The starting design is a 121-residue nanobody directed at KhpA, a bacterial RNA-binding protein. All structures and binding effects described here are computed rather than measured, and they may be mistaken.

Target sequence: MKQLIEYIVSNIVNHPESVSVSEEATEDKDTTKYLIKVDPEDVGRVIGKQGKVIKAIRQLVRIAAIQKGTRAIVDLLEDETKVAAPQEPPAESPAETSVELSTEE

Starting design: EVQLVESGGGLVQPGGSLRLSCAASGRTDDIYRMGWFRQAPGKGRELVASINLYLDSTYYPDSVEGRFTISRDNAKRMVYLQMNSLRAEDTAVYYCAARDRSGPGGGYDYWGQGTQVTVSS

The two are predicted to dock like this:
């Protein structure tokens, strides 16, 4: 499975040397999550307009997983836990003052 | 540019439920992932749910797993956070955020203004 996804993705990106696929276990032991890592420049290419490219990859992976009696989830490997806003001010600026101060008055 | 507007926050008793909504407007065609973050008093901002808008794959940290559910309505360009079995530690400002497939790829590109959720008896 990993090799299949890596092969497809490597043939559609500008930076094939940056392509890797990792597996994550899910709560359902019959389902494996495959996370695709690519160069940030290639993220939009892997997703495609209206998600057409990533949906096509998912479709092929789902069919291959059925052949093996398993299920597969596909997504991009991204930093899902980091708070990074390229141009936004830090979240700390005014937020804490509105709740606590009003309750004392 | 993309605008995100949260709604549905408020005061709720422990054990109660709330449903937050996030409306996305503007150039939303390239938004592929949306998430909910929260910031409690005296703490940093943390992710509590995310969803890939094309694949419907979701993620939750352990602190909310089984209690919070992220979902979406494609026709209305809405993302929701259903929060059940609320606890005092869930008290925070909740933010909606979005990732753009044309963005630099290092984080969430757009943020809402936040909606307050208070869990108190």
């Amino acid at each position: 499975m990993k090799q299949l996804i890596e092969y497809i993705v490597s043939n559609i990106v500008n930076h094939p040397e940056s392509v890797s696929v990792s597996e994550e276990a899910t709560e359902d032991k019959d389902t494996t999550k495959y996370l695709i890592k690519v160069d940030p420049e290639d993220v939009g290419r892997v997703i495609g307009k209206q998600g057409k490219v990533i949906k096509a990859i998912r479709q092929l992976v789902r069919i291959a997983a059925i052949q093996k009696g398993t299920r597969a989830i596909v997504d991009l490997l991204e930093d899902e836990t980091k708070v990074a806003a390229p141009q936004e001010p830090p979240a700390e600026s005014p937020a804490e003052t509105s709740v606590e101060l009003s309750t004392e008055e | 540019e993309v605008q995100l507007v949260e709604s549905g926050g408020g005061l709720v008793q422990p054990g109660g439920s709330l449903r937050l909504s996030c409306a996305a407007s503007g150039r939303t065609d390239d938004i592929y992932r949306m998430g909910w973050f929260r910031q409690a008093p005296g703490k940093g901002r943390e992710l509590v749910a995310s969803i890939n808008l094309y694949l419907d794959s979701t993620y939750y940290p352990d602190s909310v797993e089984g209690r919070f559910t992220i979902s979406r309505d494609n026709a209305k360009r809405m993302v929701y956070l259903q929060m059940n079995s609320l606890r005092a530690e869930d008290t925070a400002v909740y933010y909606c955020a979005a990732r753009d497939r044309s963005g630099p790829g290092g984080g969430y590109d757009y943020w809402g203004q936040g909606t307050q959720v208070t869990v108190s008896s």

Residues are numbered sequentially along each chain, not by an antibody scheme. In the binder's CDR1, Tyr32 lies against target Val43, Ile47 and Glu78, while Arg33 forms salt bridges with target Asp75, Glu78 and Glu80. In CDR2, Tyr54 and Leu55 rest on a largely helical surface, and Asn52 and Ser57 hydrogen-bond to target Asp75. From CDR3, Arg99 pairs with target Glu78 and Arg101 lies along target Ile47, Gly48 and Lys49. Framework residues meet the target's Glu80 to Ala85 stretch.

## Variant 1: positions 55 and 108

Asparagine in place of Leu55, with histidine in place of Tyr108, is predicted to be highly detrimental to binding. The binder's Leu55 in CDR2 lies against target Ile54, Arg58 and Asp75, whereas Tyr108 in CDR3 only grazes the target. The variant cannot be placed reliably. Losing leucine's nonpolar surface is a plausible cause, but the swaps are not separated.

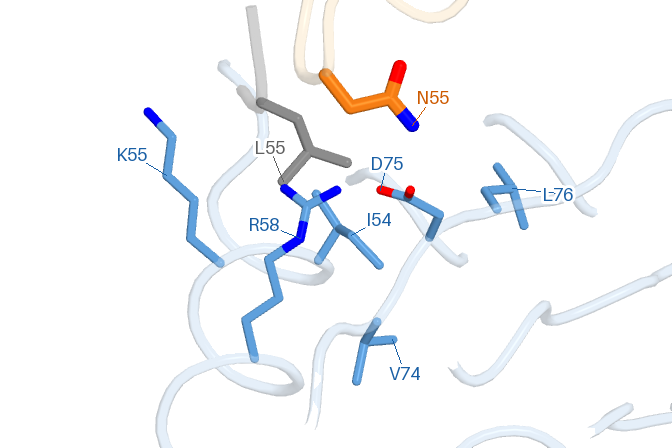
Asparagine (orange) in place of Leu55 (gray), with target residues in blue, including Ile54, Arg58 and Asp75. These views use one predicted model apiece and draw its polar contacts as dashes; the text follows the consensus of the predictions, so the two can differ.

## Variant 2: position 109

With lysine in place of Asp109, predicted affinity is similar to that of the best design so far, still the starting one. The CDR3 aspartate has no lasting contact, while the lysine reaches target Ala84. The pose shifts, giving binder Tyr108 a backbone hydrogen bond with target Lys82 but costing Arg99 its packing against target Glu78. These changes may offset each other.

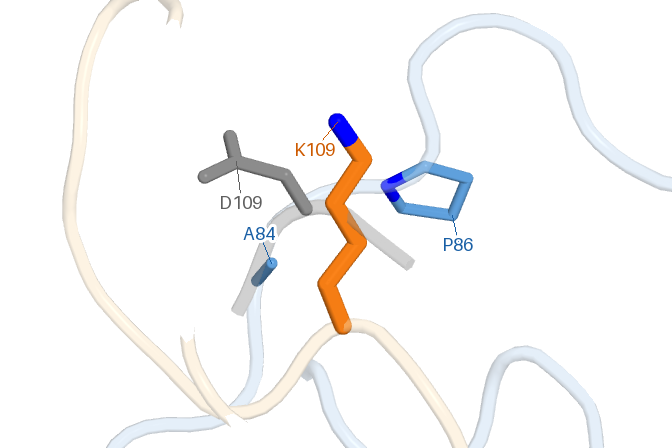
Lysine in place of Asp109, with target Ala84 and Pro86.

## Variant 3: position 109

The form with phenylalanine in place of Asp109 is expected to grip the target about as tightly. The ring also meets target Ala84, and a shifted pose brings the same Tyr108 backbone bond, though binder Asn52 loses its hydrogen bond to target Asp75. Acidic, basic and aromatic residues fare alike here, suggesting a peripheral position. Asp109 stays.

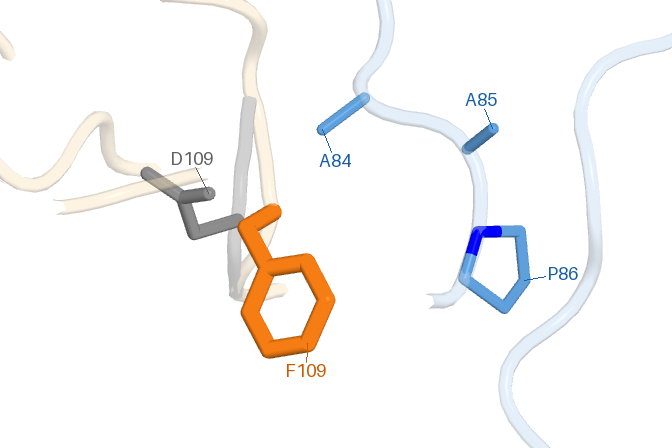
Phenylalanine in place of Asp109, with the old binder laid onto the new pose and target Ala84, Ala85 and Pro86 drawn.

## Variant 4: positions 54 and 108

For predicted binding, threonine in place of Tyr54 together with glutamate in place of Tyr108 is detrimental. The binder's Tyr54 covers target Ile47, Gln50, Gly51 and Lys55, and no dependable pose emerges after the swaps. Threonine may be too short to span that surface, or the glutamate may be repelled by nearby target Glu80.

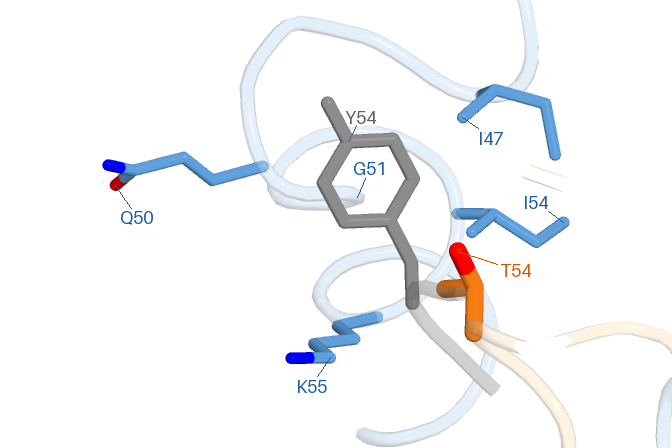
Threonine in place of Tyr54, with target Ile47, Gln50, Gly51 and Lys55.

## Variant 5: position 33

Tyrosine in place of Arg33 gives a far lower computed affinity than the best design so far. The CDR1 arginine pairs with target Asp75, Glu78 and Glu80, and without it the binder's placement is uncertain. Tyrosine can donate a hydrogen bond but has no positive charge, which this acidic cluster probably requires.

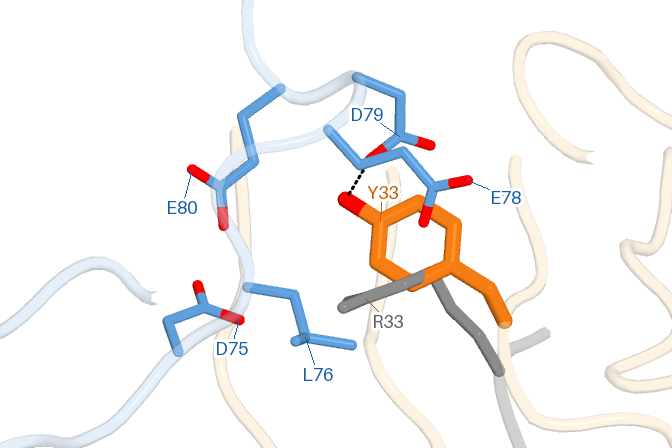
Tyrosine in place of Arg33, with target Asp75, Glu78 and Glu80.

## Variant 6: positions 32 and 33

With isoleucine in place of Tyr32 and tyrosine in place of Arg33, the binder is predicted to hold the target less tightly. Besides removing the arginine's charge, this takes away the ring against target Val43 and Ile47 and the hydroxyl that can bond to target Glu78. The drop is smaller than with Tyr33 alone, but neither variant has a trustworthy pose to show why.

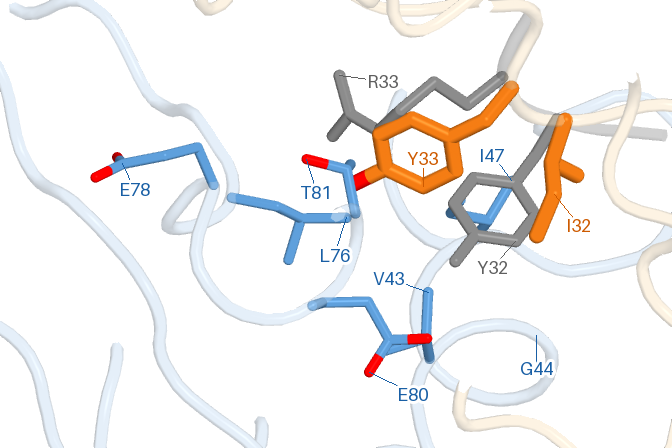
Isoleucine in place of Tyr32 and tyrosine in place of Arg33, with target Val43, Ile47, Glu78 and Glu80.

## Variant 7: positions 106 and 107

Histidine in place of Gly106 and glutamate in place of Gly107 are together predicted to benefit binding. Neither CDR3 glycine has a lasting contact. The histidine only brushes target Pro40 and Val83, and the glutamate finds no steady partner.

The pose shifts, however, and binder Asp29 now meets target Lys49 and hydrogen-bonds to target Gln50. Binder Arg33 and Asn52 lose their bonds to target Asp75, and Tyr32 loses its bond to target Glu78. Replacing flexible glycines may steer the loop toward this arrangement, though neither swap can be credited alone. Both are carried forward.

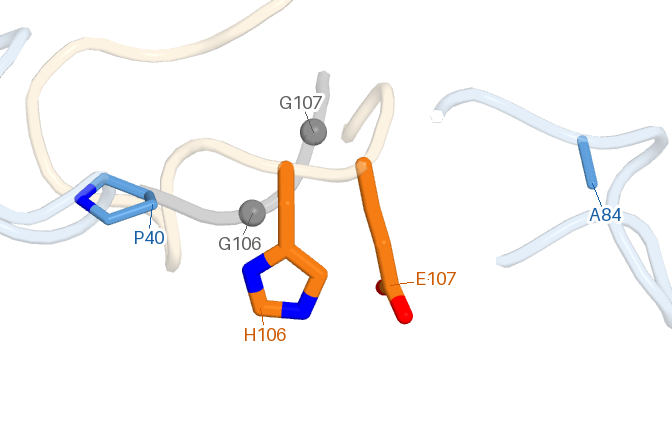
Histidine in place of Gly106 and glutamate in place of Gly107, with target Pro40 and Ala84.

## Variant 8: positions 54 and 101

Predicted affinity falls far below that of the new best design with arginine in place of Tyr54 and aspartate in place of Arg101. The binder's Tyr54 covers target Ile47, Gln50 and Gly51, and Arg101 lies along target Gly44, Gly48 and Lys49. The variant has no credible pose. Arginine may be unwelcome near target Lys55 and Arg58, and aspartate may be too short to cover the glycines.

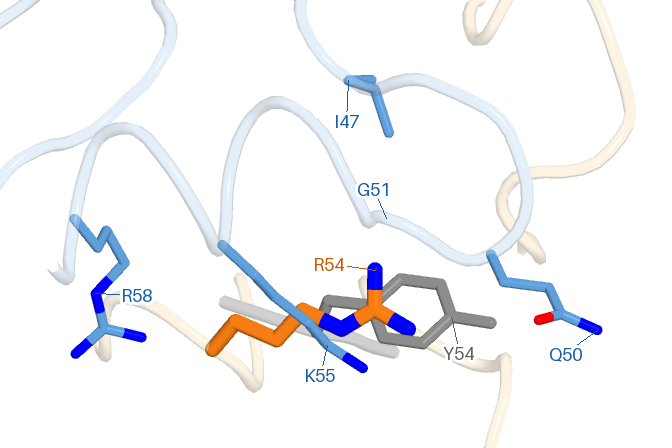
Arginine in place of Tyr54, with target Ile47, Gln50, Gly51, Lys55 and Arg58.

## Variant 9: positions 101 and 106

The binder with lysine in place of Arg101 and glycine in place of His106 is expected to grip far less tightly. Its placement becomes unreliable even though the charge at 101 is preserved. Lysine lacks arginine's flat end group for lying over target Gly44 and Gly48, and restoring glycine may loosen CDR3. Either could be responsible.

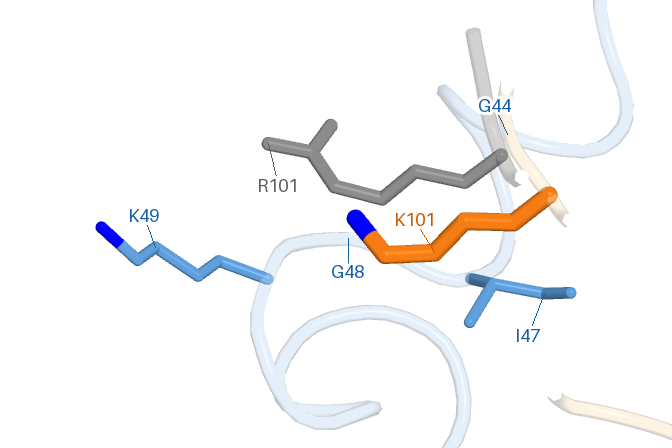
Lysine in place of Arg101, with target Gly44, Gly48 and Lys49.

## Variant 10: positions 99 and 105

As far as modelled binding goes, lysine in place of Arg99 with threonine in place of Gly105 is neutral. In CDR3, the lysine keeps arginine's salt bridge with target Glu80, suggesting that either cation serves. The threonine rests on target Pro40 and Glu41, where glycine only skims Pro40. Binder Tyr54 and Leu55 also gain contacts, without a net advantage, and neither swap is kept.

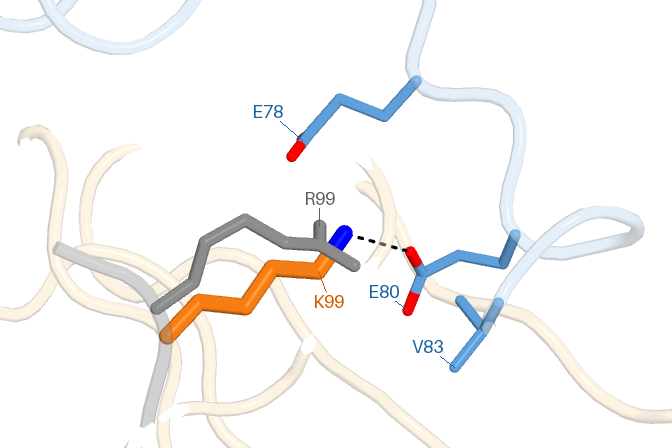
Lysine in place of Arg99, with target Glu78, Glu80 and Val83.

## Variant 11: positions 30 and 104

Isoleucine in place of Asp30 and valine in place of Pro104 lower the predicted affinity relative to the best design so far. The binder's Asp30 in CDR1 lightly touches target Lys49, and Pro104 in CDR3 shares a backbone hydrogen bond with target Glu41. Neither replacement keeps a steady contact. Binder His106 reaches target Lys82, but Asp29 loses its hold on target Lys49 and Gln50, which may explain the decline.

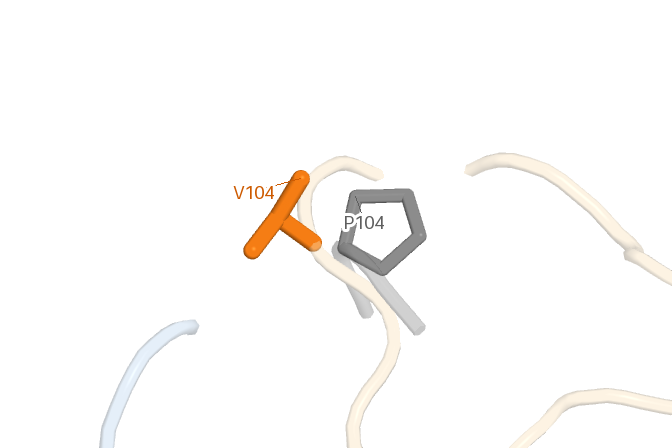
Valine in place of Pro104, with the old binder laid onto the new pose and no target residue close enough to draw.

## Variant 12: position 55

With aspartate in place of Leu55, the binder's computed grip is far weaker. The leucine now sits against target Ile54, Arg58 and Leu76, and the variant lacks a reliable pose. Although target Arg58 could offer an opposite charge, burying a carboxylate among nonpolar side chains and near target Asp75 is probably too costly.

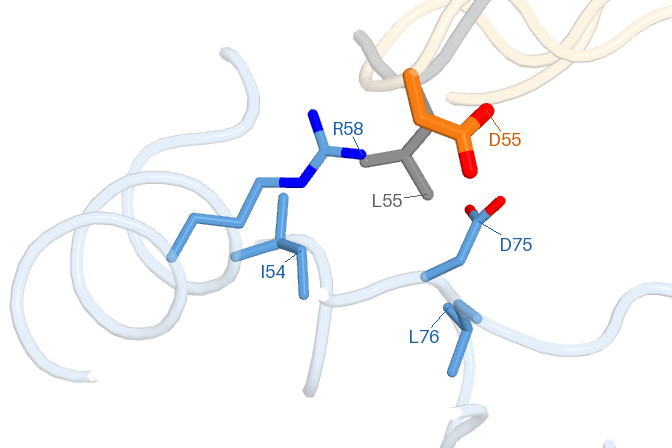
Aspartate in place of Leu55, with the variant laid onto the earlier design's pose and target Ile54, Arg58, Asp75 and Leu76 drawn.

## Variant 13: position 101

Tyrosine in place of Arg101 is predicted to be neutral for binding. The ring covers target Gly44, Gly48 and Lys49 just as arginine does, suggesting that a broad, flat side chain matters more here than charge. In a shifted pose, binder Asp30 forms a salt bridge with target Lys49, and binder Asn52 and Ser57 add contacts with target Glu78. The swap is not retained at this step.

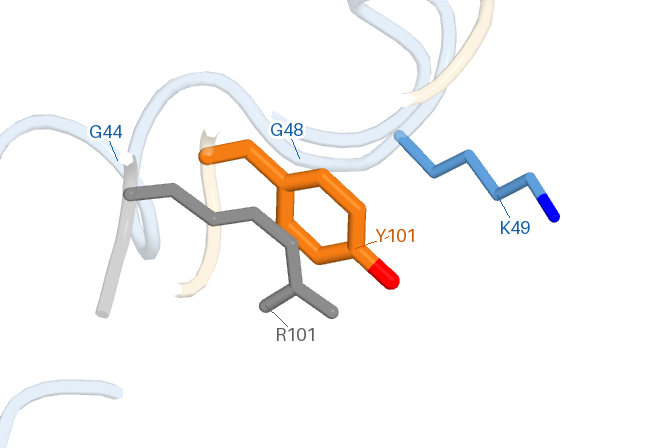
Tyrosine in place of Arg101, with target Gly44, Gly48 and Lys49.

## Variant 14: position 33

Leucine in place of Arg33 leaves predicted affinity far below that of the best design so far. Leucine cannot reproduce the salt bridges with target Glu78 and Glu80, and the binder has no convincing placement. As with tyrosine, the likely problem is an uncharged residue facing an acidic loop.

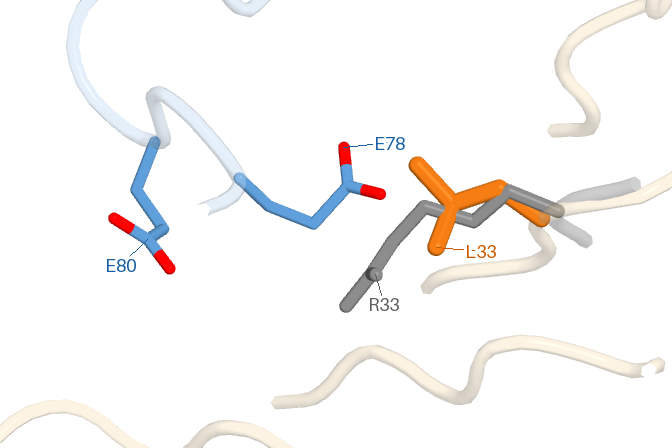
Leucine in place of Arg33, with target Glu78 and Glu80.

## Variant 15: position 52

The form with serine in place of Asn52 is predicted to grip the target more tightly. Both residues hydrogen-bond from CDR2 to target Glu78. The pose shifts so that binder Leu55 now lies against that glutamate, while Arg33 no longer does. The shorter serine may let CDR2 settle more snugly while preserving the bond. Ser52 is carried forward.

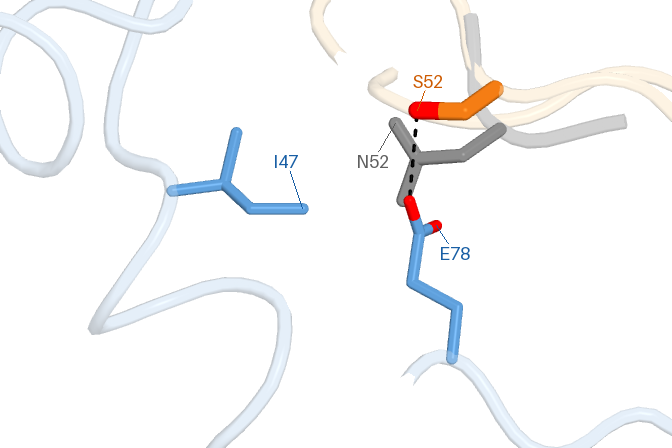
Serine in place of Asn52, with target Ile47 and Glu78.

## Variant 16: positions 101 and 102

In the prediction, tyrosine in place of Arg101 with arginine in place of Ser102 is beneficial. Tyr101 again covers target Gly44, Gly48 and Lys49, and binder Asp30 again pairs with target Lys49. Position 102 has no steady contact before or after, so the contacts do not readily explain the gain. The earlier neutral result for Tyr101 hints at a role for Arg102, but that variant also lacked Ser52. Both swaps are kept.

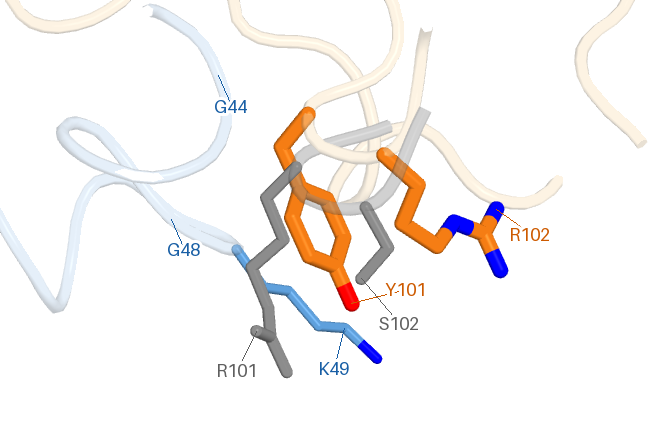
Tyrosine in place of Arg101 and arginine in place of Ser102, with target Gly44, Gly48 and Lys49.

## Variant 17: position 55

With tryptophan in place of Leu55, computed affinity is far lower than for the best design so far. Tryptophan keeps leucine's contacts with target Ile47, Ile54, Leu76 and Glu78 and adds target Arg58, while binder Pro104 gains a backbone bond with target Glu41. However, binder Ser52 loses its hydrogen bond to target Glu78, and Tyr108 its packing against target Glu80. The bulky ring probably disturbs the surrounding fit.

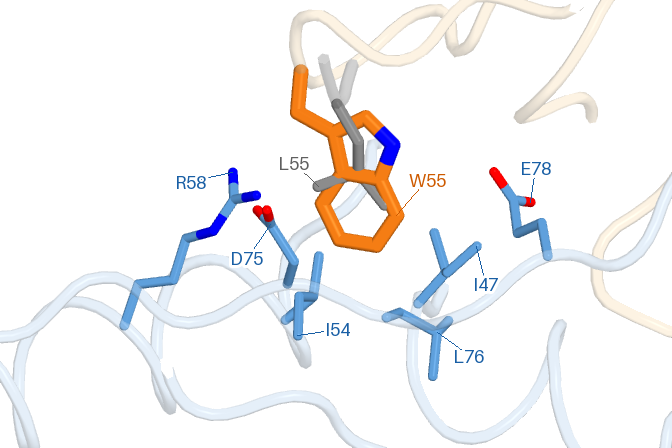
Tryptophan in place of Leu55, with target Ile47, Ile54, Arg58, Leu76 and Glu78.

## Variant 18: positions 59 and 108

Given threonine in place of Tyr59 and phenylalanine in place of Tyr108, the binder is expected to hold on far less tightly. The CDR2 threonine keeps tyrosine's contact with target Glu80 but not Thr81. Phenylalanine, lacking a hydroxyl, loses the hydrogen bond to target Glu80 and also leaves target Val83. Binder Tyr32 gains contact with target Glu78, but Ser50 loses its bond to target Glu80, and binder Leu47 and Leu55 lose some packing. The pair seems to loosen the network around Glu80.

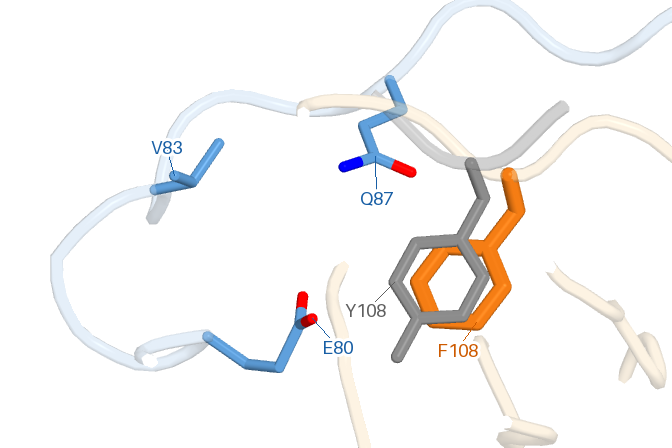
Phenylalanine in place of Tyr108, with target Glu80, Val83 and Gln87.

## The final design and what the target favors

The best design overall is variant 16, carrying Ser52, Tyr101, Arg102, His106 and Glu107. It is predicted to bind far better than the starting design, with moderate confidence in the modelled interface.

Final design: EVQLVESGGGLVQPGGSLRLSCAASGRTDDIYRMGWFRQAPGKGRELVASISLYLDSTYYPDSVEGRFTISRDNAKRMVYLQMNSLRAEDTAVYYCAARDYRGPGHEYDYWGQGTQVTVSS

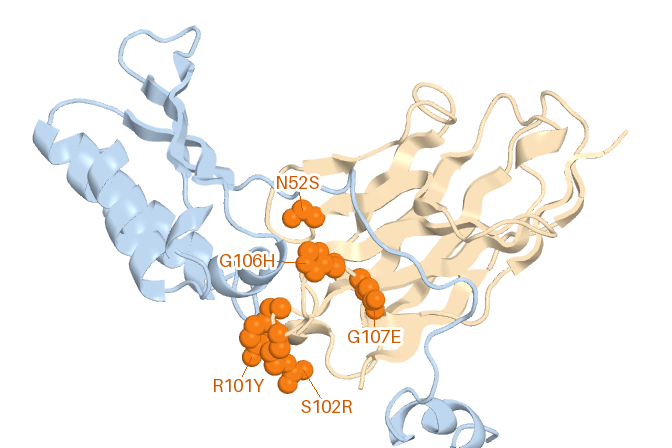
The whole final complex, with the target in pale blue, the binder in pale orange and side chains that differ from the start as orange spheres.

The predictions favor positive charge and hydrogen-bond donors facing target Glu78 and Glu80. On the binder, that means arginine at 33, arginine or lysine at 99, and hydroxyls from Ser50, Ser52 and Tyr108. They also favor a medium-sized nonpolar residue, leucine, at binder position 55 against target Ile47, Ile54 and Leu76.

Broad side chains appear to suit the target's glycine-rich surface from Val43 to Gly51: binder Tyr32, Tyr54, and tyrosine or arginine at 101. Binder Asp29 and Asp30 complement target Lys49 and Gln50, and Tyr59 covers target Glu80 and Thr81. The binder's His106 and Glu107 are favored as a pair, possibly through loop shape, while position 109 is tolerant.

The clearest things to avoid are an uncharged residue at binder position 33 and an acidic or bulky one at 55. Replacing Tyr54, Tyr59 or Tyr108 also looks unfavorable, though this evidence comes only from paired swaps. Added contacts alone do not ensure better predicted binding, particularly when the bonds to target Glu78 and Glu80 suffer.